Reading a nanobody interface on an anti-sigma factor antagonist, one step at a time

The target is an anti-sigma factor antagonist from Bacillota; the sequence may be one domain of it. Proteins of this family help control bacterial transcription by binding anti-sigma factors, which frees the sigma factors those hold.

Target sequence: MPLTVKKQGEKLVASIRGDIDHHSALALRNAIDEAISRFRSKTLVLDFSEVTFMDSSGVGLVLGRYRNICAYGGELELRGLSLRHMKIMKLSGIEKIAKIKGGEENVKAAK

The site combines a helix carrying Val59, Gly60, Leu63, Tyr66, Arg67 and Cys70 with a nearby stretch from Ser92 to Ile97. It is largely greasy, but Arg67 and Lys96 add positive charge. The binder is a nanobody, a single antibody domain, and its residues are numbered sequentially along the chain.

Starting binder sequence: QVQLVESGGGLVQPGRSLRLSCAASGYKGSFPNMAWYRQAPGKQRELVASIFGETYTEYADSVKGRFTISRDNGKNTVYLQMNSLKPEDTAVYYCNVLPPNYWGQGTQVTVSS

The predicted pose of the binder on its target:
Amino acid sequence: MPLTVKKQGEKLVASIRGDIDHHSALALRNAIDEAISRFRSKTLVLDFSEVTFMDSSGVGLVLGRYRNICAYGGELELRGLSLRHMKIMKLSGIEKIAKIKGGEENVKAAK
Amino acid sequence: QVQLVESGGGLVQPGRSLRLSCAASGYKGSFPNMAWYRQAPGKQRELVASIFGETYTEYADSVKGRFTISRDNGKNTVYLQMNSLKPEDTAVYYCNVLPPNYWGQGTQVTVSS
């Protein structure tokens, strides 16, 4: 399962590669939760820049991690969502619980 | 003040059903996530079911196929339909909303056999 977890200052960055579906979501969930438990960083970053496919399991992956980090007052940030995946996340309402980053700096730079 | 009031707990025989309700009052919006947790004696509190928005649900493996979470956003109320109850389901059941993070006082469910 392609997952890299790296601590960067106050942030724990989980970089996900490949597919997120009901087959892969359990293993991803468990590995990220283990890292959360070990480091308890103030901010959990989920990086989707190398995710190729994502169904509704991606919404569940995000929500479950948010619930876990809220136990110690943590914050959730999503990075690297494609335009298609960002639309799915926003339609589900995930921005109510997570900061979504990506495209904002590119939009400003294109000016 | 936000108050979460659970109801519907009780003593039932194995194989029977219960429906838990939790109503939130004193809050002007809707909660993105509403959930049920449970805590059996001597065990840590565990997530039983969660509903995000109106349709995105998650369940503990031990209750999948038996329990159903639903919500009524117009009343800020969440429900847990518990079918085919087992002695292992005996616990205090807690309502939770997030964000913000509020908890109910709990309702006892006892499945005796």

In the starting model, binder Phe52 lies against target Leu63, Gly93, Ile94 and Ile97, while Asn33 touches Leu63. Tyr56 contacts Ser56, Val59 and Gly60 and hydrogen-bonds to the backbone of Gly60. Ser50 hydrogen-bonds to Arg67, and Glu58 forms a salt bridge with it. Leu98 sits on Tyr66 and Cys70, Pro99 on Ile97, and Pro32 on Lys96.

Every structure and every outcome below is computed; nothing has been measured. Each step mutates the template, meaning the best design so far, and a variant replaces the template only if it is predicted to be better.

True or false: relative to the template, Lys28→Thr/Ser30→Arg/Phe52→Leu/Thr55→Ser would favor binding to the target. Of the four old residues, only Phe52 has steady target contacts, the greasy ones described above.

Prediction: True; the variant ranks better and becomes the template. Leu52 now touches target Ser92 and Ile94, and the other three positions still make no steady contact. Leucine keeps the greasy character in a smaller side chain, which may suit this spot, but the four mutations arrive together and none can be credited alone.

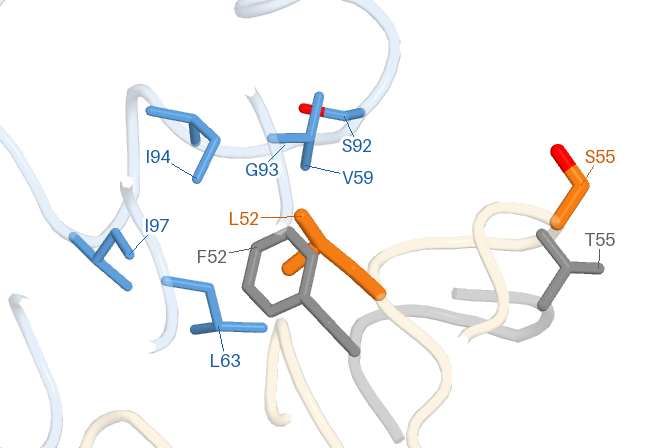
Close-up of Phe52→Leu and Thr55→Ser near target Leu63, Gly93 and Ile94, with old side chains gray, new ones orange and target residues blue. Throughout, dashed lines are the polar contacts of just the one model drawn; a bond that most other predictions lack is treated as absent in the text.

Does Ser50→Met/Leu98→Phe push the affinity of the binder up or down? In the template, Ser50 brushes target Leu63 and Arg67, and Leu98 rests on Tyr66 and Arg67.

Prediction: Down, and by a large margin; the template stays. The variant has no reliably modelled placement, so its new contacts cannot be read. Both new side chains are bulkier than the old ones, and crowding is a possible reason.

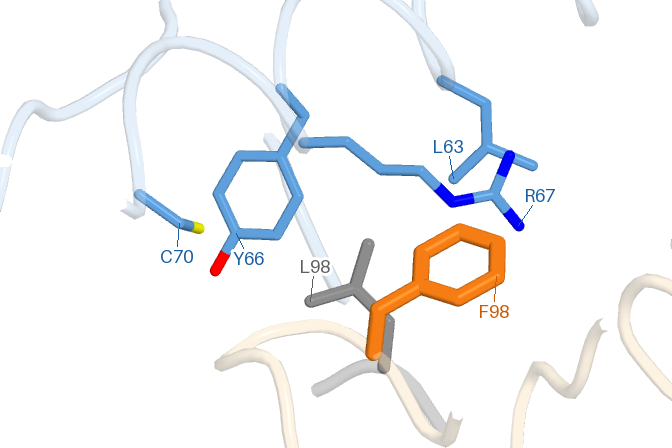
Close-up of Leu98→Phe near target Leu63, Tyr66, Arg67 and Cys70, with the variant laid onto the earlier pose.

Should Asn33→Asp/Asn96→Trp go into the next round? Asn33 touches target Leu63; Asn96 has no steady target contact.

Prediction: No; it seems to undermine binding severely, and the template is kept. The model does not settle on a trustworthy arrangement. Asp33 would set a negative charge against greasy Leu63, a plausible cost, though Trp96 could equally be involved.

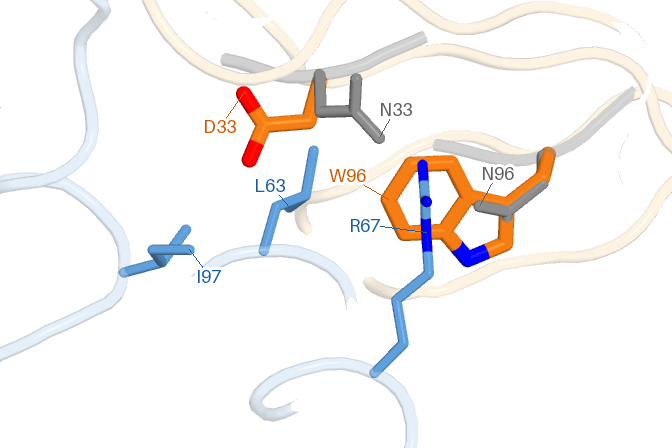
Close-up of Asn33→Asp and Asn96→Trp near target Leu63, Arg67 and Ile97, with the variant laid onto the earlier pose.

Is the Ser50→Lys/Glu58→Trp variant predicted to bind the target more strongly? Ser50 lightly touches target Leu63 and Arg67, and Glu58 lightly touches Gly60 and Leu63.

Prediction: No, it appears to bind far more weakly, and the template is unchanged. No dependable pose emerges. The pair swaps a negative charge for a neutral ring and adds a positive one near Arg67, so charge repulsion is a reasonable inference.

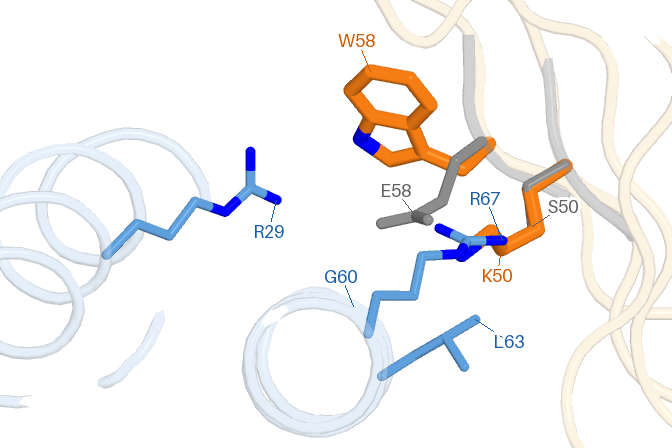
Close-up of Glu58→Trp and Ser50→Lys near target Arg29, Gly60, Leu63 and Arg67, with the variant laid onto the earlier pose.

Would you expect Leu98→Ile/Pro99→Arg to loosen this binder's hold on the target? Leu98 lies on target Tyr66 and Arg67, and Pro99 on Ile97.

Prediction: Yes, it loosens greatly, and the template carries on. The variant's contacts are too uncertain to interpret. Arg99 would bring a charge to Ile97, which has nothing to pair with it; how much the subtler change at 98 matters is unclear.

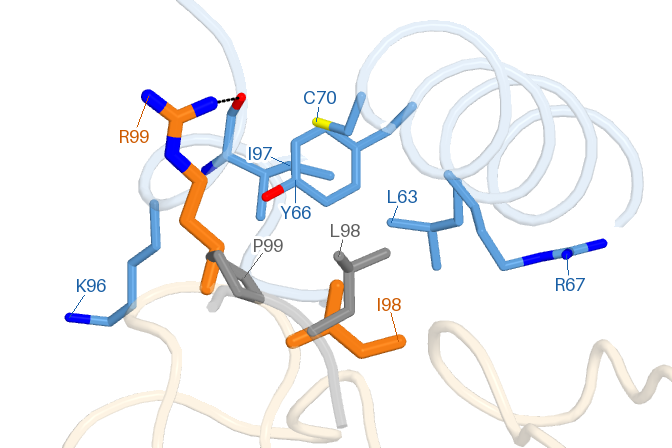
Close-up of Pro99→Arg and Leu98→Ile near target Tyr66, Arg67, Lys96 and Ile97.

True or false: relative to the template, Leu52→Ser/Glu58→Thr would favor binding. Leu52 touches target Ser92 and Ile94, while Glu58 grazes Gly60 and Leu63.

Prediction: False; it would strongly disfavor binding, so the template holds. Again the modelled placement is unreliable. Ser52 is small and polar where leucine met Ile94, so lost greasy contact is a likely part of the cost, alongside the lost charge at 58.

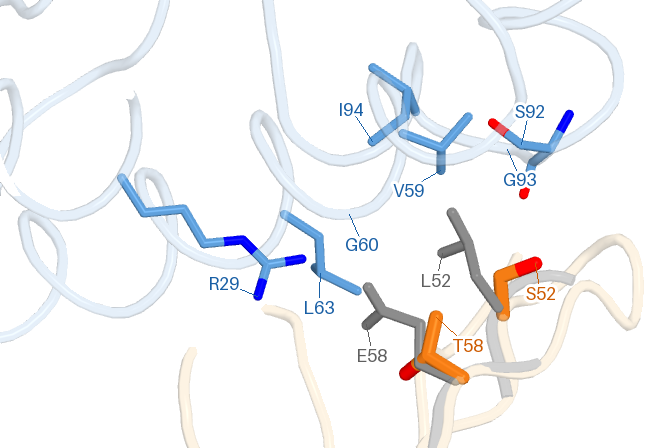
Close-up of Leu52→Ser and Glu58→Thr near target Leu63, Ser92, Gly93 and Ile94, with the variant laid onto the earlier pose.

Which way does Asn33→Asp/Tyr56→Arg/Leu98→Ala/Asn101→Thr push the affinity? Asn33 touches target Leu63. Tyr56 lies on Val59 and Gly60 and hydrogen-bonds to the backbone of Gly60. Leu98 covers Tyr66 and Arg67, and Asn101 just reaches Cys70.

Prediction: Down, steeply; the template is retained. No clear binding mode is modelled. Ala98 offers much less greasy surface than leucine, and Arg56 replaces an aromatic ring with a charge. Either could hurt, but four simultaneous mutations cannot be untangled.

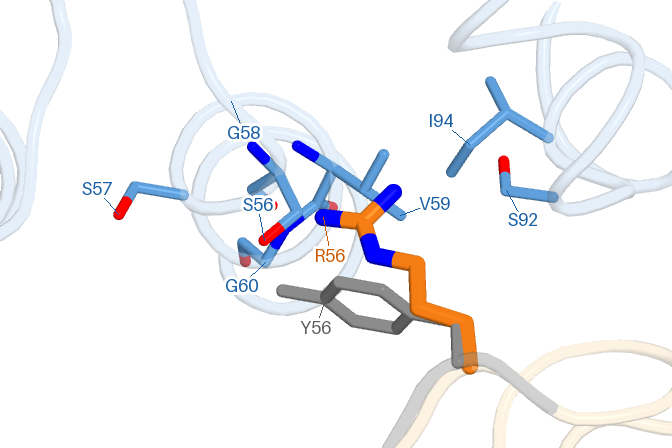
Close-up of Tyr56→Arg near target Val59, Gly60, Ser92 and Ile94, with the variant laid onto the earlier pose.

Should Tyr56→Gln/Leu98→Ile be taken into the next round? Tyr56 and Leu98 have the same target contacts as in the previous step.

Prediction: No; binding is expected to be far worse, and the template does not change. The variant's pose cannot be trusted. Gln56 can still hydrogen-bond but lacks the aromatic ring, which may be what Val59 and Gly60 favor; the accompanying Ile98 keeps this uncertain.

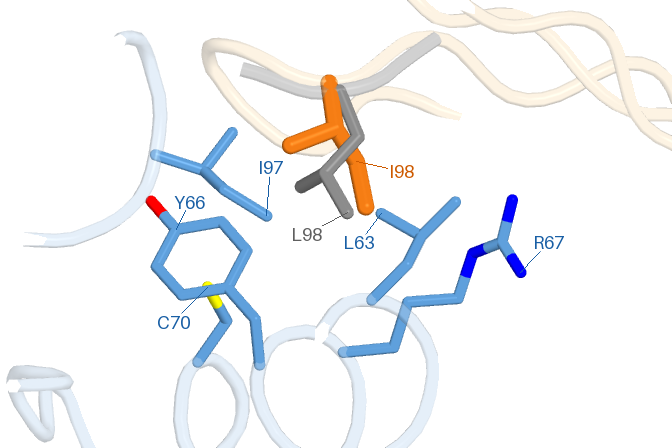
Close-up of Leu98→Ile near target Leu63, Tyr66, Arg67, Cys70 and Ile97, with the variant laid onto the earlier pose.

Is the Pro32→Ile/Asn33→Ile variant predicted to bind more strongly? Pro32 sits on target Lys96, and Asn33 on Leu63.

Prediction: Yes, it appears to bind more strongly, and it becomes the template. Ile32 touches Leu63, Gly93 and Lys96, and Ile33 touches Leu63 and Tyr66. The pose shifts: binder Leu47 gains Arg67, Leu52 exchanges Ser92 and Ile94 for Gly64, Glu58 gains Arg29, and Tyr56 leaves Val59. Two greasy side chains facing a greasy patch is the likely reason, with credit shared between them.

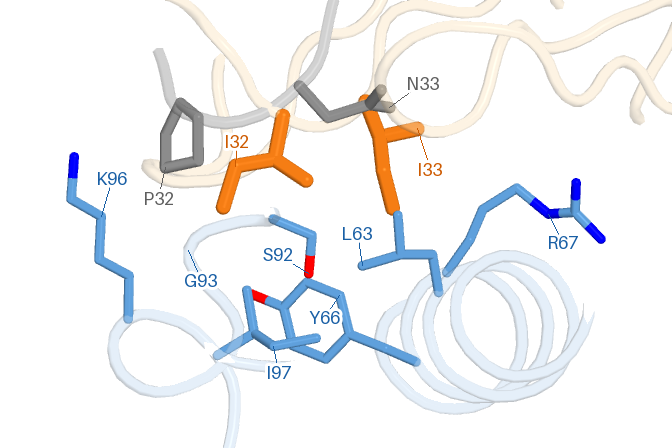
Close-up of Pro32→Ile and Asn33→Ile near target Leu63, Tyr66, Gly93 and Lys96.

Would Ser50→Glu/Glu58→Val loosen the binder's hold? In the new template, Ser50 hydrogen-bonds to target Arg67, and Glu58 forms salt bridges with Arg29, Arg65 and Arg67.

Prediction: Yes, it loosens considerably, and the template remains. Glu50 does form a salt bridge with Arg67, but Val58 has no steady contact. The pose moves, with Ile32 gaining Ile97, Leu47 losing Arg67 and Leu52 losing Gly64. A negative charge at 50 apparently does not make up for the one lost at 58.

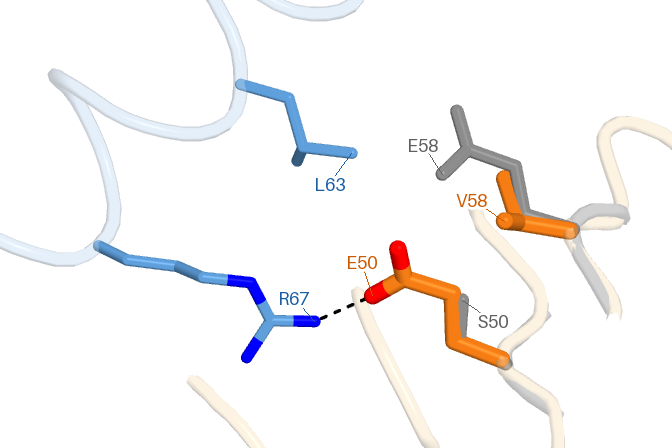
Close-up of Glu58→Val and Ser50→Glu near target Leu63 and Arg67, with the old binder laid onto the new pose.

True or false: Leu52→Phe/Ser55→Thr would favor binding relative to the template. Leu52 touches target Leu63 and Gly64; Ser55 has no steady contact.

Prediction: False; it would disfavor binding by a wide margin, and the template stands. Phe52 reaches Leu63, Ser92, Gly93 and Ile94, and Tyr56 regains Val59 and its hydrogen bond to the backbone of Gly60. Meanwhile Ile32 trades Leu63 and Gly93 for Ile97, and Leu47 loses Arg67. These mixed changes do not clearly explain so large a drop.

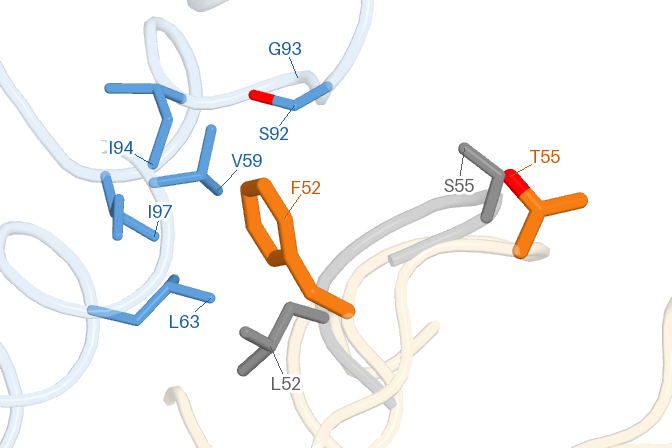
Close-up of Leu52→Phe and Ser55→Thr near target Leu63, Ser92, Gly93 and Ile94, with the old binder laid onto the new pose.

Does Ile33→Tyr/Gly53→Ser send affinity up or down? Ile33 rests on target Leu63 and Tyr66, and Gly53 skims Leu63.

Prediction: Down, by a lot; the template is not replaced. Tyr33 touches Leu63 and hydrogen-bonds to Arg67, and Ser53 only grazes Lys96. Leu52 gains Ile94 and Tyr56 gains Val59, but Ile32 loses Leu63 and Gly93, and Leu47 loses Arg67. The lost contacts may contribute, yet which mutation is to blame stays open.

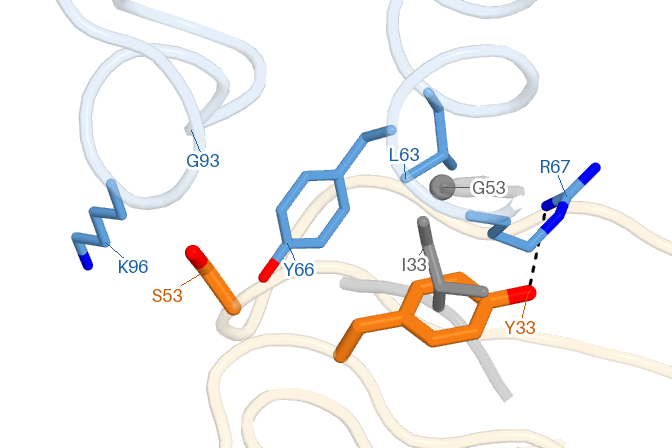
Close-up of Ile33→Tyr and Gly53→Ser near target Leu63, Tyr66, Arg67 and Lys96.

Should Tyr56→Gln/Pro99→Phe go forward? Tyr56 now lies on target Ser56, Ser57 and Gly60 and hydrogen-bonds to Ser56 and to the backbone of Ser56 and Ser57. Pro99 touches Ile97.

Prediction: No; it seems to undermine binding badly, and the template continues. No firm contacts can be assigned to the variant. Phe99 is greasy but much larger than proline, so it may not fit, while Gln56 again removes the aromatic ring.

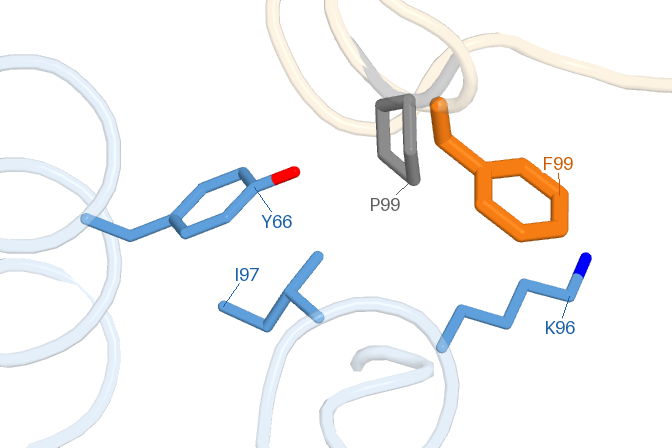
Close-up of Pro99→Phe near target Tyr66, Lys96 and Ile97, with the variant laid onto the earlier pose.

Is the Ser50→Asn/Gly53→His/Tyr56→Asn/Glu58→Pro variant expected to bind more strongly? Ser50 hydrogen-bonds to target Arg67 and Gly53 skims Leu63. Tyr56 holds the serines and Gly60, and Glu58 the three arginines.

Prediction: No, it appears much weaker, and the template survives. The model offers no credible pose. Pro58 cannot supply the negative charge that pairs with the arginines, a probable loss among four mutations made together.

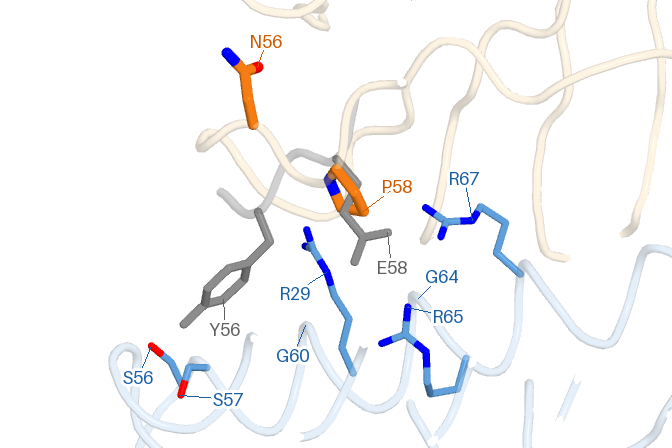
Close-up of Glu58→Pro and Tyr56→Asn near target Arg29, Ser56, Gly60, Arg65 and Arg67, with the variant laid onto the earlier pose.

Would Tyr56→Glu/Glu58→Asp weaken the binder's grip? Tyr56 and Glu58 start from the contacts just described.

Prediction: Yes, it weakens it sharply, so the template stays in place. The new contacts are unresolved. Asp58 keeps the negative charge on a shorter side chain and Glu56 gives up the aromatic ring, so charge alone may not be enough here.

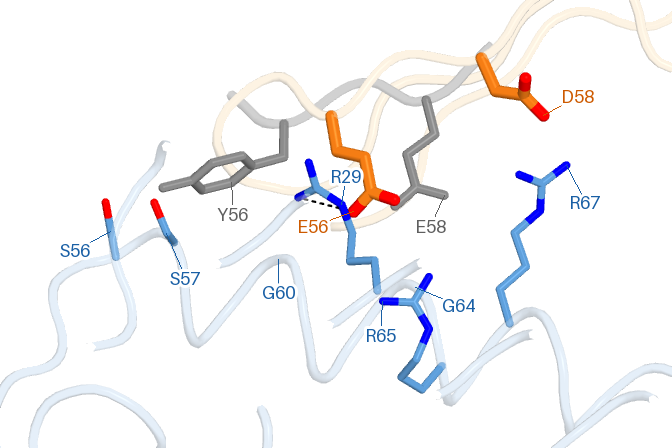
Close-up of Glu58→Asp and Tyr56→Glu near target Arg29, Ser56, Ser57, Arg65 and Arg67.

True or false: Gly53→Ala/Tyr56→Asn/Glu58→Lys/Pro99→Val would favor binding. Gly53 skims target Leu63, Tyr56 and Glu58 hold the serines and arginines as before, and Pro99 touches Ile97.

Prediction: False; it would disfavor binding heavily, and the template persists. The variant's placement is not well defined. Lys58 reverses the charge facing Arg29, Arg65 and Arg67, so repulsion is a natural inference, though three other mutations come with it.

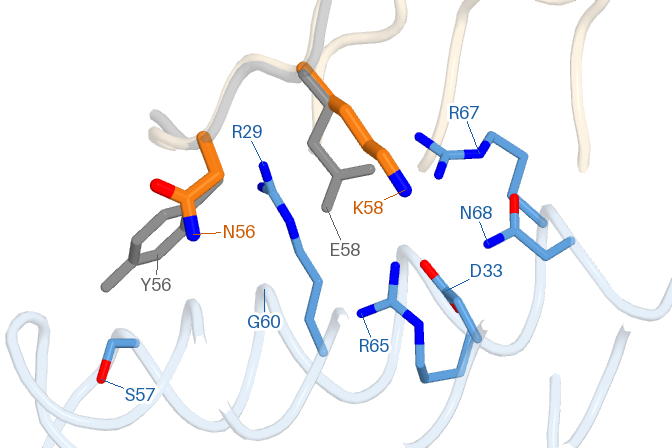
Close-up of Glu58→Lys and Tyr56→Asn near target Arg29, Gly60, Arg65 and Arg67, with the variant laid onto the earlier pose.

Where does Ser50→Lys/Glu58→Phe push affinity, up or down? Ser50 hydrogen-bonds to target Arg67, and Glu58 pairs with Arg29, Arg65 and Arg67.

Prediction: Down, dramatically; the template is kept. Nothing definite can be said of the new contacts. Together the mutations remove a negative charge and add a positive one beside arginines, a likely mismatch.

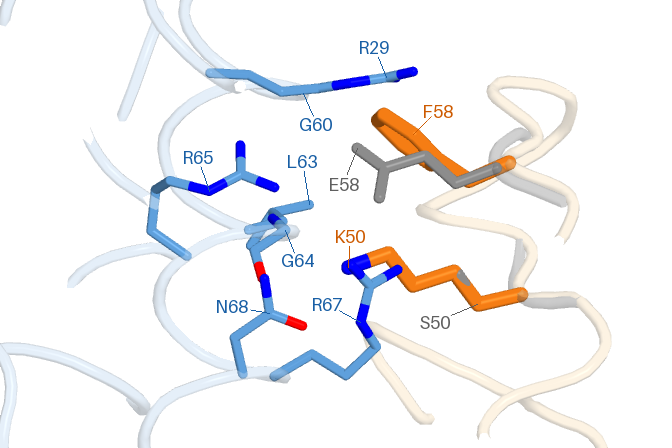
Close-up of Glu58→Phe and Ser50→Lys near target Arg29, Leu63, Arg65 and Arg67, with the variant laid onto the earlier pose.

Should Ile33→Tyr/Pro100→Asn be adopted? Ile33 rests on target Leu63 and Tyr66; Pro100 has no steady target contact.

Prediction: Yes; it seems to improve binding, and it becomes the template. Tyr33 touches Leu63, Tyr66 and Arg67 and hydrogen-bonds to Arg67, while Asn100 still makes no steady contact. Leu52 gains Gly93 and Ile94, and Tyr56 gains Val59; Ile32 loses Leu63 and Gly93, and Ser50 loses its hydrogen bond. Tyrosine offers both an aromatic face and a polar group, which may suit this mixed spot, but Tyr33 also appears in a variant that fares far worse, so its neighbors matter.

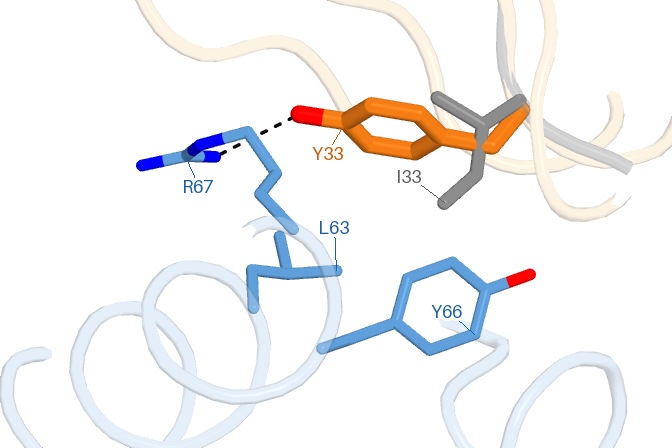
Close-up of Ile33→Tyr near target Leu63, Tyr66 and Arg67, with the old binder laid onto the new pose.

This last variant is the best design overall, ranked far better than the start, with moderate confidence in its modelled interface.

Final binder sequence: QVQLVESGGGLVQPGRSLRLSCAASGYTGRFIYMAWYRQAPGKQRELVASILGESYTEYADSVKGRFTISRDNGKNTVYLQMNSLKPEDTAVYYCNVLPNNYWGQGTQVTVSS

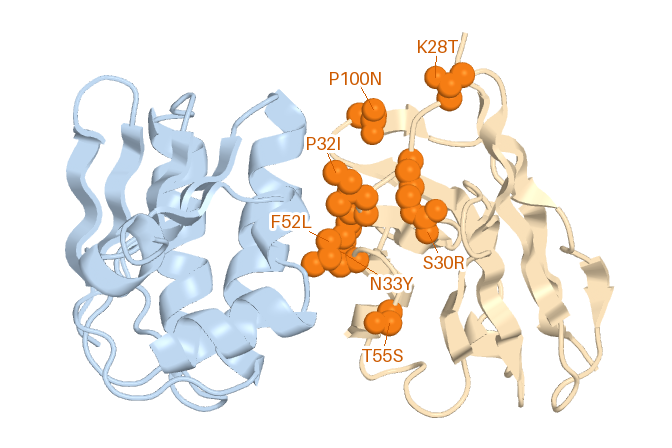
The whole final complex, with the target pale blue, the binder pale orange and the side chains that differ from the start shown as orange spheres.

What does this target want from a binder? Every step changes at least two positions, so these lessons are what the predictions favor, not isolated effects. At 32 and 33 they favor greasy or aromatic side chains: Ile32 on Lys96, and Tyr33 on Leu63, Tyr66 and Arg67. Asp33 appears only in variants that fall far behind. At 52, leucine against Gly93 and Ile94 is favored; serine and phenylalanine both come with large losses. At 56, tyrosine against Val59, Leu63 and Ser92 is worth keeping, since arginine, glutamine, asparagine and glutamate all appear in much weaker variants.

At 58, glutamate is the safest choice. It forms a salt bridge with Arg67, and no replacement tried there, greasy, polar, positive or even aspartate, belongs to a successful variant. At 98, leucine on Tyr66, Arg67 and Cys70 is favored over phenylalanine, isoleucine and alanine. Leu47, never mutated, adds contact with Arg67. Ser50 and Pro99 are also best left alone on this evidence, although their replacements always come with other mutations. Above all, the predictions advise against placing positive charge near the arginines, or giving up the greasy contacts around Leu63 and Ile94.